Mutating an antibody Fv against a DUF3848 protein

The target is a DUF3848 domain-containing protein from Lachnospiraceae: MEEKIQSLYQKLRDISALYLIYRMQNNVEQVKKIIPEIQEFVLWFLDENRFGVEEELYQGMCQNIIVILDDILQAMEQEDIVLLHDAVAYGLMEYLQLFVEEEQEEGTDDNL

The starting antibody Fv, numbered sequentially along each of VH and VL, is: VH: QVQLQESGPGLVAPSQSLSITCTVSGFSLTDYNVNWVRQPPGKGLEWLGMIREGGSASYNSALKSRLSISKDNSKSQVFLKMNSLHTDDTARYYCARNEYGAMGYWGQGTTLTVSS VL: DIVLTQSPASLSASVGETVTITCRASGNIYMLLAWYQQKQGKSPQLLVYSASILADGVPSRFSGSGSGTQYSLKINSLQPEDFGSYYCQHYFSLPNTFGGGTKLEIK

Here is the predicted structure of the unmutated complex.
Amino acid sequence: MEEKIQSLYQKLRDISALYLIYRMQNNVEQVKKIIPEIQEFVLWFLDENRFGVEEELYQGMCQNIIVILDDILQAMEQEDIVLLHDAVAYGLMEYLQLFVEEEQEEGTDDNL
Amino acid sequence: QVQLQESGPGLVAPSQSLSITCTVSGFSLTDYNVNWVRQPPGKGLEWLGMIREGGSASYNSALKSRLSISKDNSKSQVFLKMNSLHTDDTARYYCARNEYGAMGYWGQGTTLTVSS
Amino acid sequence: DIVLTQSPASLSASVGETVTITCRASGNIYMLLAWYQQKQGKSPQLLVYSASILADGVPSRFSGSGSGTQYSLKINSLQPEDFGSYYCQHYFSLPNTFGGGTKLEIK
Repeated sequence: MEEKIQSLYQKLRDISALYLIYRMQNNVEQVKKIIPEIQEFVLWFLDENRFGVEEELYQGMCQNIIVILDDILQAMEQEDIVLLHDAVAYGLMEYLQLFVEEEQEEGTDDNL
Repeated sequence: QVQLQESGPGLVAPSQSLSITCTVSGFSLTDYNVNWVRQPPGKGLEWLGMIREGGSASYNSALKSRLSISKDNSKSQVFLKMNSLHTDDTARYYCARNEYGAMGYWGQGTTLTVSS
Repeated sequence: DIVLTQSPASLSASVGETVTITCRASGNIYMLLAWYQQKQGKSPQLLVYSASILADGVPSRFSGSGSGTQYSLKINSLQPEDFGSYYCQHYFSLPNTFGGGTKLEIK
């Protein structure tokens, strides 16, 4: 699952950059191609508390990720490129980031 | 190539226990959820439960008191156990692997008959 | 538990016709819906997932659609090999319930 999350995050980051920086208007088309991956991540997140956080916090996160999924689906139905970008970049990607390893040099540093 | 194959006893007396094995190939049980589904003769499909990649299981609430799903990752096997059988448990039993949350790959099924 | 109401329960049609099978959910399933085909004596086979995405190898005469609580499977230009039973199934929440099925018979 971690490899799938990394792959999905990179794809969405690329789509978001093409929209924001390169002014491409095809994000709806591109996201449609990866909807099964988005849905799979959301299902995985909803399935159990994988953070070890308090159940109330986890339930709040679940409610929020369902709203994010609904916004993505709605944006695709309406061809709303702005809503889609916002739901992806400021919604879904923030949840994906919780499971994505940041590139760091710490793996080469020994504990002295 | 992904394959699933069920094997079981075929015929069991009422009040006894069922044990069915799903043997998989072409994928690792540590990467995918596996479901159990049954179908009584001439009737529809009933979801029984599933076992997750991490080993936890969930069950159909109507059957939960009688069901146990487990697996052995090293043997590529998933196990379905059901206690206190009665004739209504006569059905074809399938295991199926998730694909994006849907059941993309199915075994051929094994028939269980519960009869005196 | 989310209940799927599938209709019709049975359907007869001629080769070359177009048929539509419907599946209604008791709550929003966010397009997390699959369609399966089961030919007599065989295992179910996935036709559609994510409401509208065809599984590999499925002919383009099959199409899925819908959102929210209303979904459908459409079969254009019906072929003799299409008869059998069809099931919808949601996977938004547990249990992953199935619809009651539609038996498609060719006249």

Every structure and every change in binding described here comes from computation, not from experiment.

What does VH Ser56Leu + VL Tyr91Trp do to the starting design, our first template? The serine in CDR-H2 grazes target Glu48, and the tyrosine in CDR-L3 rests on target Leu43. The candidate ranks far lower. It yields no reliable model of the complex, so there are no contacts to explain the drop.

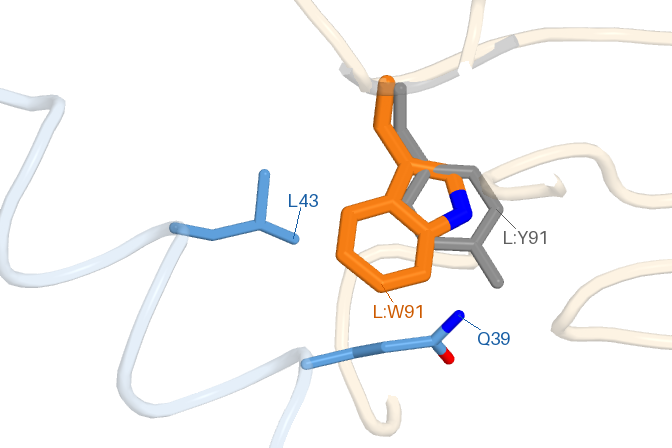
VL Tyr91Trp is overlaid on the template's pose, with the old side chain gray, the new one orange, and target Gln39 and Leu43 blue. Each close-up shows one of several predicted models, with close polar atoms joined by dashes; the text counts only contacts that most of the models share.

How does VH Tyr100Leu + VL Leu32Ile fare? The tyrosine in CDR-H3 lies against target Pro36 and Glu40, and the leucine in CDR-L1 against target Gln39 and Leu43. This pair is expected to enhance affinity, and the candidate becomes the template. VH Leu100 keeps only the proline contact, while VL Ile32 meets the same partners as before. Compact hydrophobic side chains may fit this helical surface better, though either mutation could be responsible.

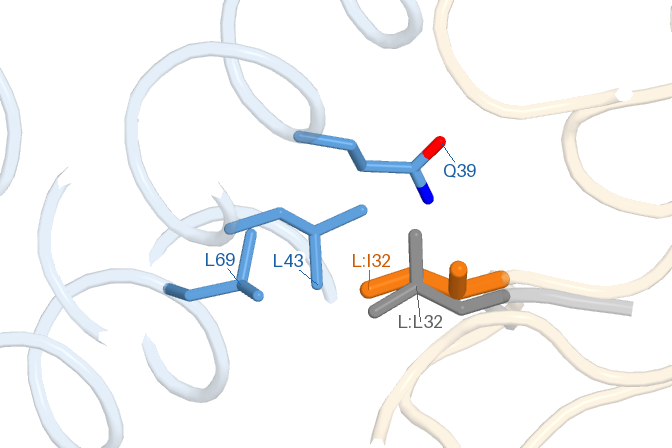
VL Leu32Ile is shown with target Gln39, Leu43 and Leu69.

What happens with VH Gly101Leu + VL Asn28Thr? The CDR-H3 glycine just reaches target Glu40, and the CDR-L1 asparagine brushes target Asp70. The result ranks far below the template. VH Leu101 now presses on target Glu40 and Leu43, but VL Thr28 has no steady partner. VL Met31, Ser67 and Tyr91 also lose their contacts with target Leu73, Glu77 and Leu43, respectively, so the added bulk may be nudging VL out of place.

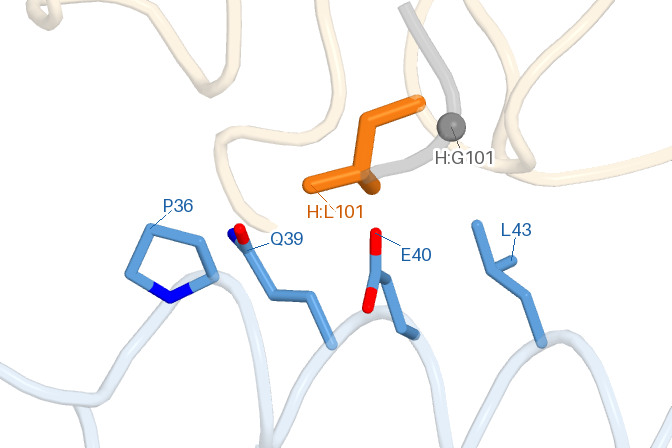
VH Gly101Leu appears beside target Pro36, Gln39, Glu40 and Leu43.

Does VH Arg52Lys + VL Tyr49Phe change the picture? The CDR-H2 arginine lies against target Asp47 and forms a salt bridge with it, while the framework tyrosine contacts target Pro36. The candidate ranks about the same, and the template stays. Lysine preserves the salt bridge and phenylalanine the proline contact, which probably explains the tie, even though VL Tyr91 slips off target Leu43.

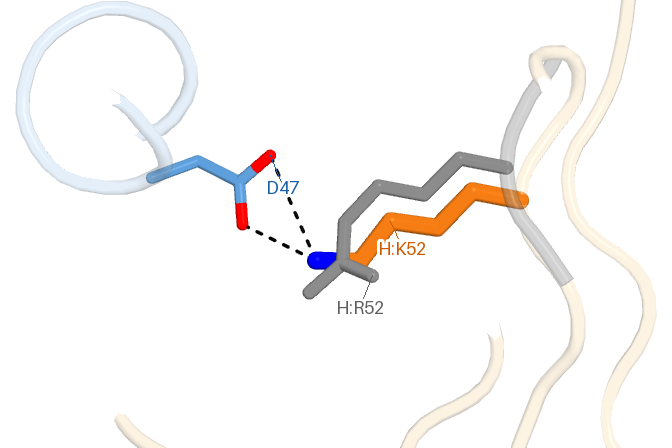
VH Arg52Lys is drawn with target Asp47.

What about VH Glu53Asp + VH Ala102Val? The CDR-H2 glutamate skims target Trp44, and the CDR-H3 alanine has no lasting contact with the target. These mutations are expected to reduce affinity greatly. Neither new residue engages the target steadily, and the binding pose shifts. Direct contacts explain little here, but a change in loop shape is possible.

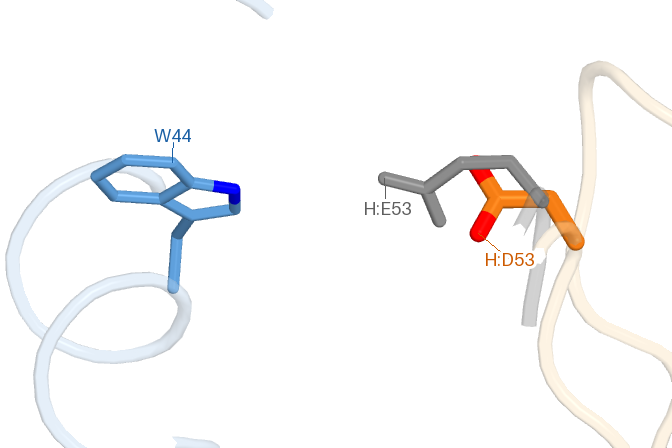
VH Glu53Asp is shown with target Trp44.

Where does VH Gly54Arg + VL Ile53Phe land? The glycine in CDR-H2 has no steady target partner, and the isoleucine in CDR-L2 only grazes target Pro36. This candidate ranks higher, and both mutations join the template. VH Arg54 forms a salt bridge with Glu48 in a target loop, despite sitting near the positive target Arg50. VL Phe53 lies against target Lys33 and Pro36. Both the charge pair and a ring covering the carbon atoms of lysine and proline plausibly help.

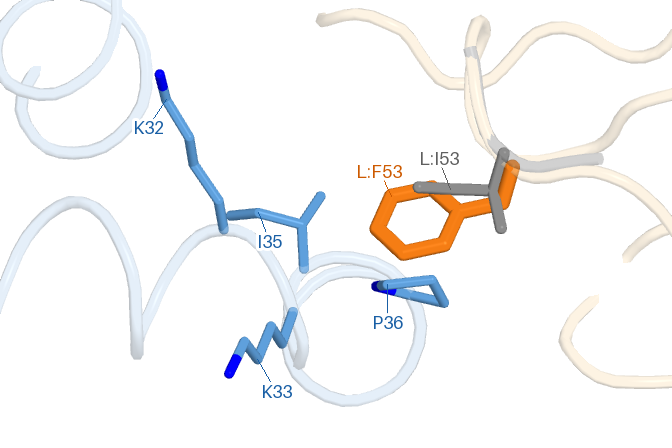
VL Ile53Phe appears with target Lys32, Lys33, Ile35 and Pro36.

What follows from VL Ile32Leu + VL Phe92Asn? The isoleucine sits on target Gln39 and Leu43, and the CDR-L3 phenylalanine lightly touches target Leu43, Leu46 and Ile66. The candidate ranks far lower, with no dependable pose. Since the starting design accommodates VL Leu32, suspicion falls on placing a polar asparagine beside a hydrophobic patch, but the two effects cannot be separated.

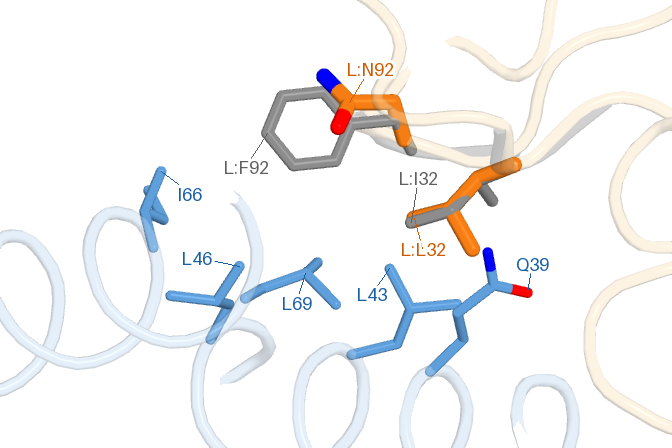
VL Ile32Leu + VL Phe92Asn is overlaid on the template's pose near target Gln39, Leu43, Leu46, Ile66 and Leu69.

How does CDR-L1 respond to VL Tyr30Met + VL Ile32His? The tyrosine covers target Ile66, Leu69, Asp70 and Leu73, and its backbone hydrogen-bonds to target Gln39. The isoleucine contacts target Gln39 and Leu43. Predicted affinity falls sharply. The new residues keep all these partners, so the contacts alone give no explanation. Flexible methionine and more polar histidine may simply fit this largely hydrophobic surface less well.

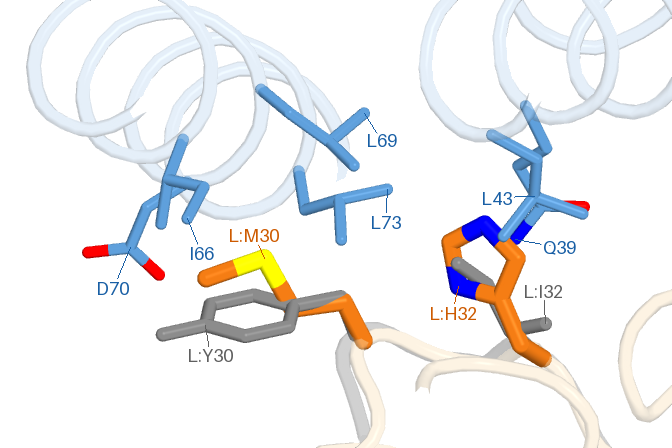
VL Tyr30Met + VL Ile32His is shown with target Gln39, Leu43, Ile66, Leu69, Asp70 and Leu73.

What is the effect of VL Tyr30Glu + VL Ser50Gly? The tyrosine spans that same patch around target Leu69, while the CDR-L2 serine touches target Pro36 and hydrogen-bonds to target Gln39. The pair ranks far lower. VL Glu30 keeps the backbone bond but loses target Ile66 and Leu73, and it brings a negative charge close to target Asp70. VL Gly50 loses the serine's hydrogen bond and proline contact. Repulsion and lost contacts probably add up.

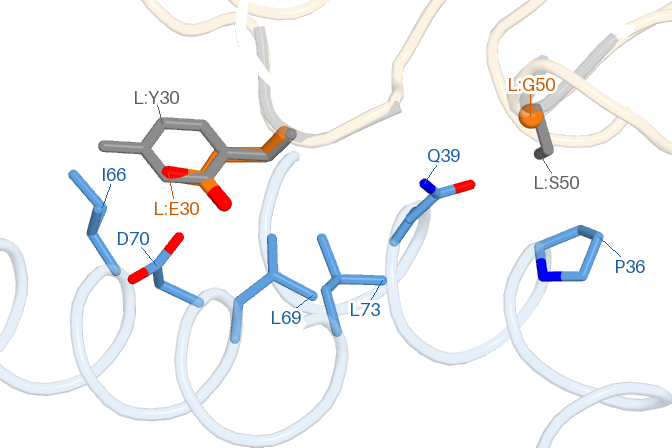
VL Tyr30Glu + VL Ser50Gly appears with target Pro36, Gln39, Ile66, Leu69, Asp70 and Leu73.

How does VH Ser56Pro + VL Phe53Leu compare? In this template the serine has no steady target contact, and the phenylalanine rests on target Lys33 and Pro36. The candidate ranks lower. VL Leu53 holds only the target proline, which VL Ser50 now loses. The smaller contact area is a likely cause, though VH Pro56, also without a partner, could alter its loop.

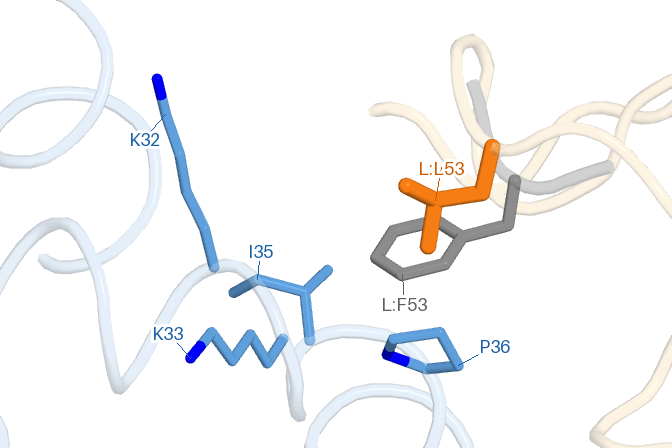
VL Phe53Leu is drawn beside target Lys32, Lys33, Ile35 and Pro36.

What comes of VH Arg54Asp + VL Phe53Ile? The arginine pairs with target Glu48, and the ring covers target Lys33 and Pro36. This combination is expected to reduce affinity by a wide margin. VH Asp54 faces the glutamate with a like charge, and VL Ile53 no longer reaches the lysine. VL Ser50 also loses target Pro36, and VL Ser67 its hydrogen bond to target Glu77. Turning attraction into repulsion probably compounds the loss of the ring.

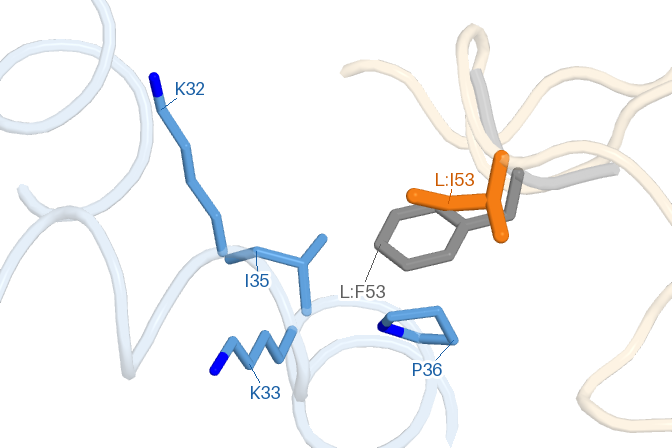
VL Phe53Ile is shown with target Lys32, Lys33, Ile35 and Pro36.

Which way does VL Ile32Ser + VL Phe53Tyr move the ranking? The isoleucine lies on target Gln39 and Leu43, and the phenylalanine on target Lys33 and Pro36. The candidate ranks lower. VL Tyr53 contacts target Lys32, Ile35 and Pro36 and hydrogen-bonds to that lysine's backbone, while VL Phe92 settles onto target Leu43, Leu46 and Ile66. However, little VL Ser32 scarcely reaches its partners, and VL Ser67 loses its bond to target Glu77. Those losses seem to outweigh the gains.

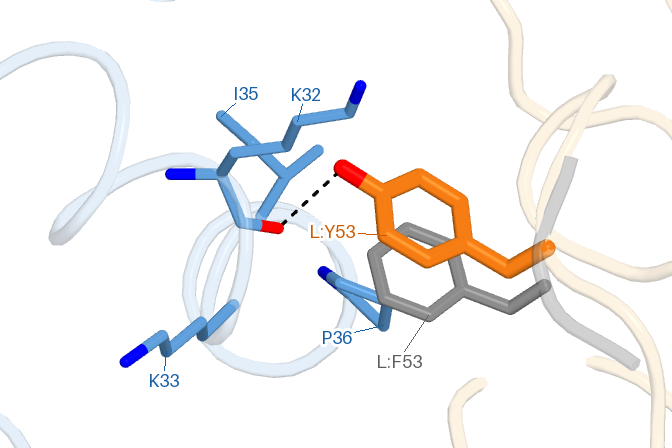
VL Phe53Tyr appears beside target Lys32, Lys33, Ile35 and Pro36.

What does VH Arg54Lys + VL Ser50Gly bring? The arginine bridges to target Glu48, and the serine engages target Pro36 and Gln39. The mutations are expected to reduce affinity. VH Lys54 retains the salt bridge, still near target Arg50, whereas VL Gly50 only brushes target Gln39. The missing serine hydrogen bond is the likelier cause.

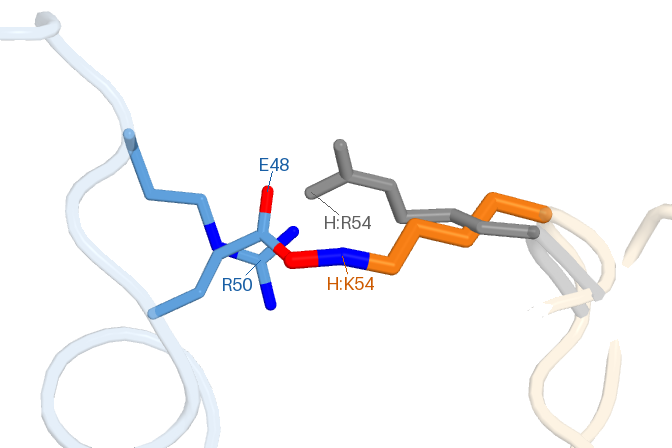
VH Arg54Lys is drawn with target Glu48 and Arg50.

How does the template take VH Ser56Phe + VL Tyr91Trp? The serine has no regular target partner, and the tyrosine leans on target Leu43. This candidate ranks lower. VH Phe56 finds no steady contact, and VL Trp91, although larger, only skims the leucine. Both candidates carrying this tryptophan fall behind, which suggests a poor fit, but both also change VH Ser56.

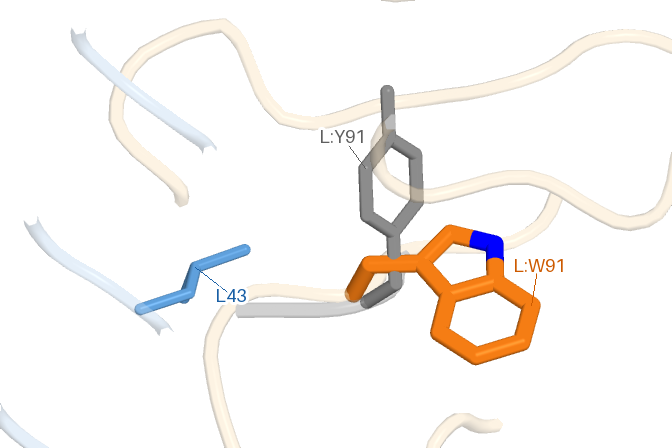
VL Tyr91Trp is shown next to target Leu43.

What happens under VH Leu100Tyr + VL Ser50Phe? Both old residues touch target Pro36, and the serine hydrogen-bonds to target Gln39. A large reduction in affinity is expected. VH Tyr100 keeps the proline contact, and VL Phe50 spreads over target Pro36, Gln39 and Leu43 without the hydrogen bond. CDR-H2 gains contacts with target Glu48, though VH Arg52 nears the like-charged target Arg50. Meanwhile VL Tyr30 loses target Leu69, and VL Met31 and Ile32 lose target Gln39, suggesting that the phenylalanine crowds out CDR-L1.

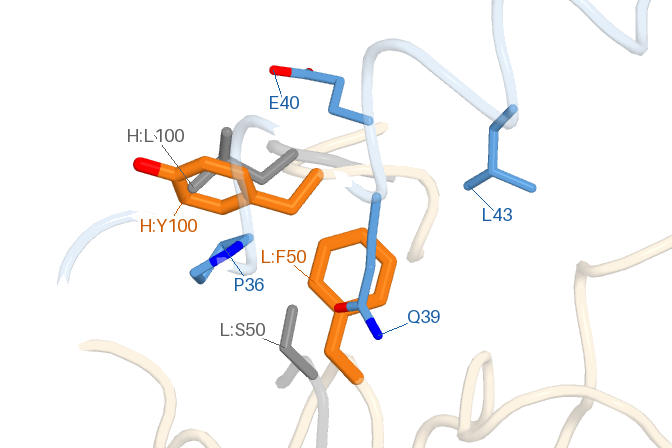
VH Leu100Tyr + VL Ser50Phe appears with target Pro36, Gln39, Glu40 and Leu43.

Where does VH Arg52Tyr + VL Tyr30Phe rank? The arginine forms a salt bridge with target Asp47, and the tyrosine covers target Ile66, Leu69, Asp70 and Leu73. The candidate comes out about level, so the template is kept. VL Phe30 preserves the contacts, implying that the hydroxyl is dispensable. VH Tyr52 rests on the aspartate without a salt bridge, and a new hydrogen bond from VH Arg54 to that aspartate's backbone may compensate.

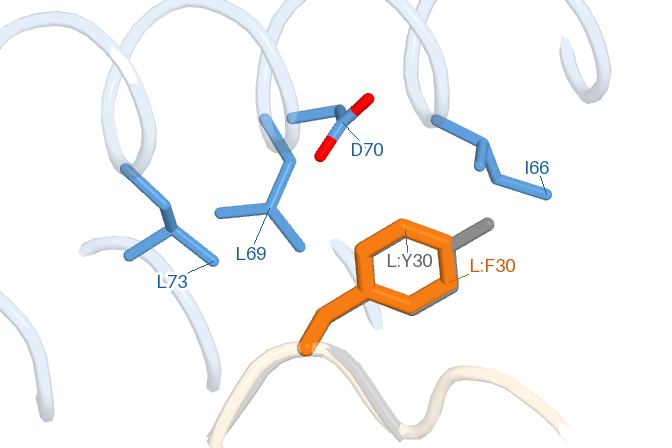
VL Tyr30Phe is drawn with target Ile66, Leu69, Asp70 and Leu73.

What about VL Tyr30Ile + VL Ile32Arg? The tyrosine lies across the patch around target Leu69, and the isoleucine meets target Gln39 and Leu43. The pair ranks far below the template. No trustworthy pose emerges, so one can only infer that losing the ring, or placing a long charged side chain by the target leucine, disrupts the fit.

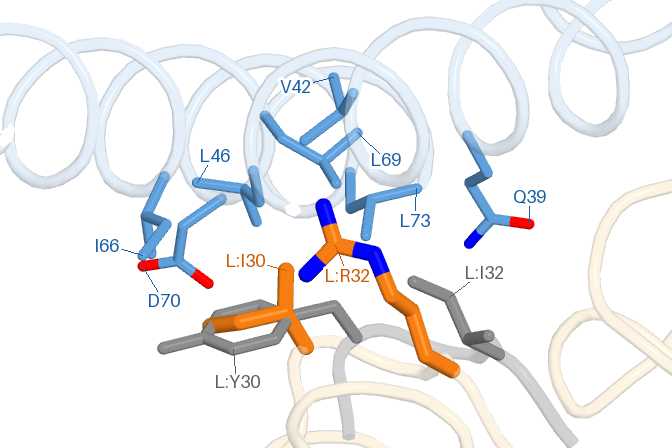
VL Tyr30Ile + VL Ile32Arg is overlaid on the template's pose near target Gln39, Val42, Leu46, Ile66, Leu69, Asp70 and Leu73.

How does VL Phe53Ile + VL Phe92Leu fare? The first ring sits on target Lys33 and Pro36, and the second grazes target Leu43, Leu46 and Ile66. The candidate ranks lower. VL Leu92 keeps those light contacts, but VL Ile53 loses the lysine. As in the earlier VL Phe53Ile candidate, VL Ser50 and Ser67 let go of target Pro36 and Glu77, so VL Phe53 may help seat the rest of its chain.

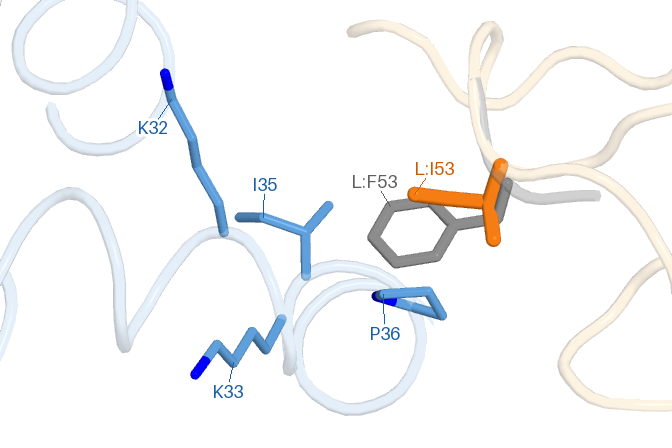
VL Phe53Ile appears with target Lys32, Lys33, Ile35 and Pro36.

The best design overall carries VH Gly54Arg + VH Tyr100Leu + VL Leu32Ile + VL Ile53Phe and ranks far higher than the start: VH: QVQLQESGPGLVAPSQSLSITCTVSGFSLTDYNVNWVRQPPGKGLEWLGMIRERGSASYNSALKSRLSISKDNSKSQVFLKMNSLHTDDTARYYCARNELGAMGYWGQGTTLTVSS VL: DIVLTQSPASLSASVGETVTITCRASGNIYMILAWYQQKQGKSPQLLVYSASFLADGVPSRFSGSGSGTQYSLKINSLQPEDFGSYYCQHYFSLPNTFGGGTKLEIK

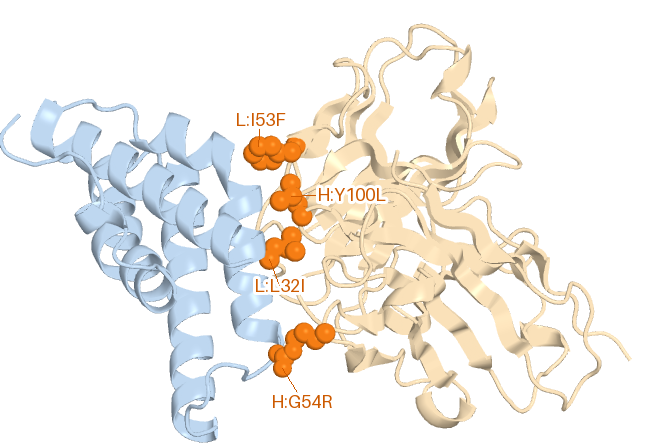
The whole final complex shows the target in pale blue, the Fv in pale orange and the mutated side chains as orange spheres.

The predictions favor a binder whose VL covers the target's helices with well-fitted, mostly hydrophobic side chains. That means tyrosine or phenylalanine at VL 30 over target Ile66, Leu69 and Leu73, isoleucine at VL 32 and tyrosine at VL 91 against target Leu43, and phenylalanine at VL 53 on target Lys33 and Pro36. VH Leu100 and an aromatic ring at VL 49 also meet that proline. VL Ser50 and the backbone of VL 30 and 31 hydrogen-bond to target Gln39, and VL Ser67 to target Glu77. On VH, a positive charge at 54 suits target Glu48, while position 52, facing target Asp47, appears to accept arginine, lysine or tyrosine.

Because the mutations come in pairs, the preference at any single position is an inference. With that caution, the predictions argue against negative charges facing target Glu48 or Asp70, polar or charged residues at VL 32 and 92, giving up the rings at VL 30 and 53, glycine at VL 50, and extra bulk at VL 50, VL 91 or VH 101.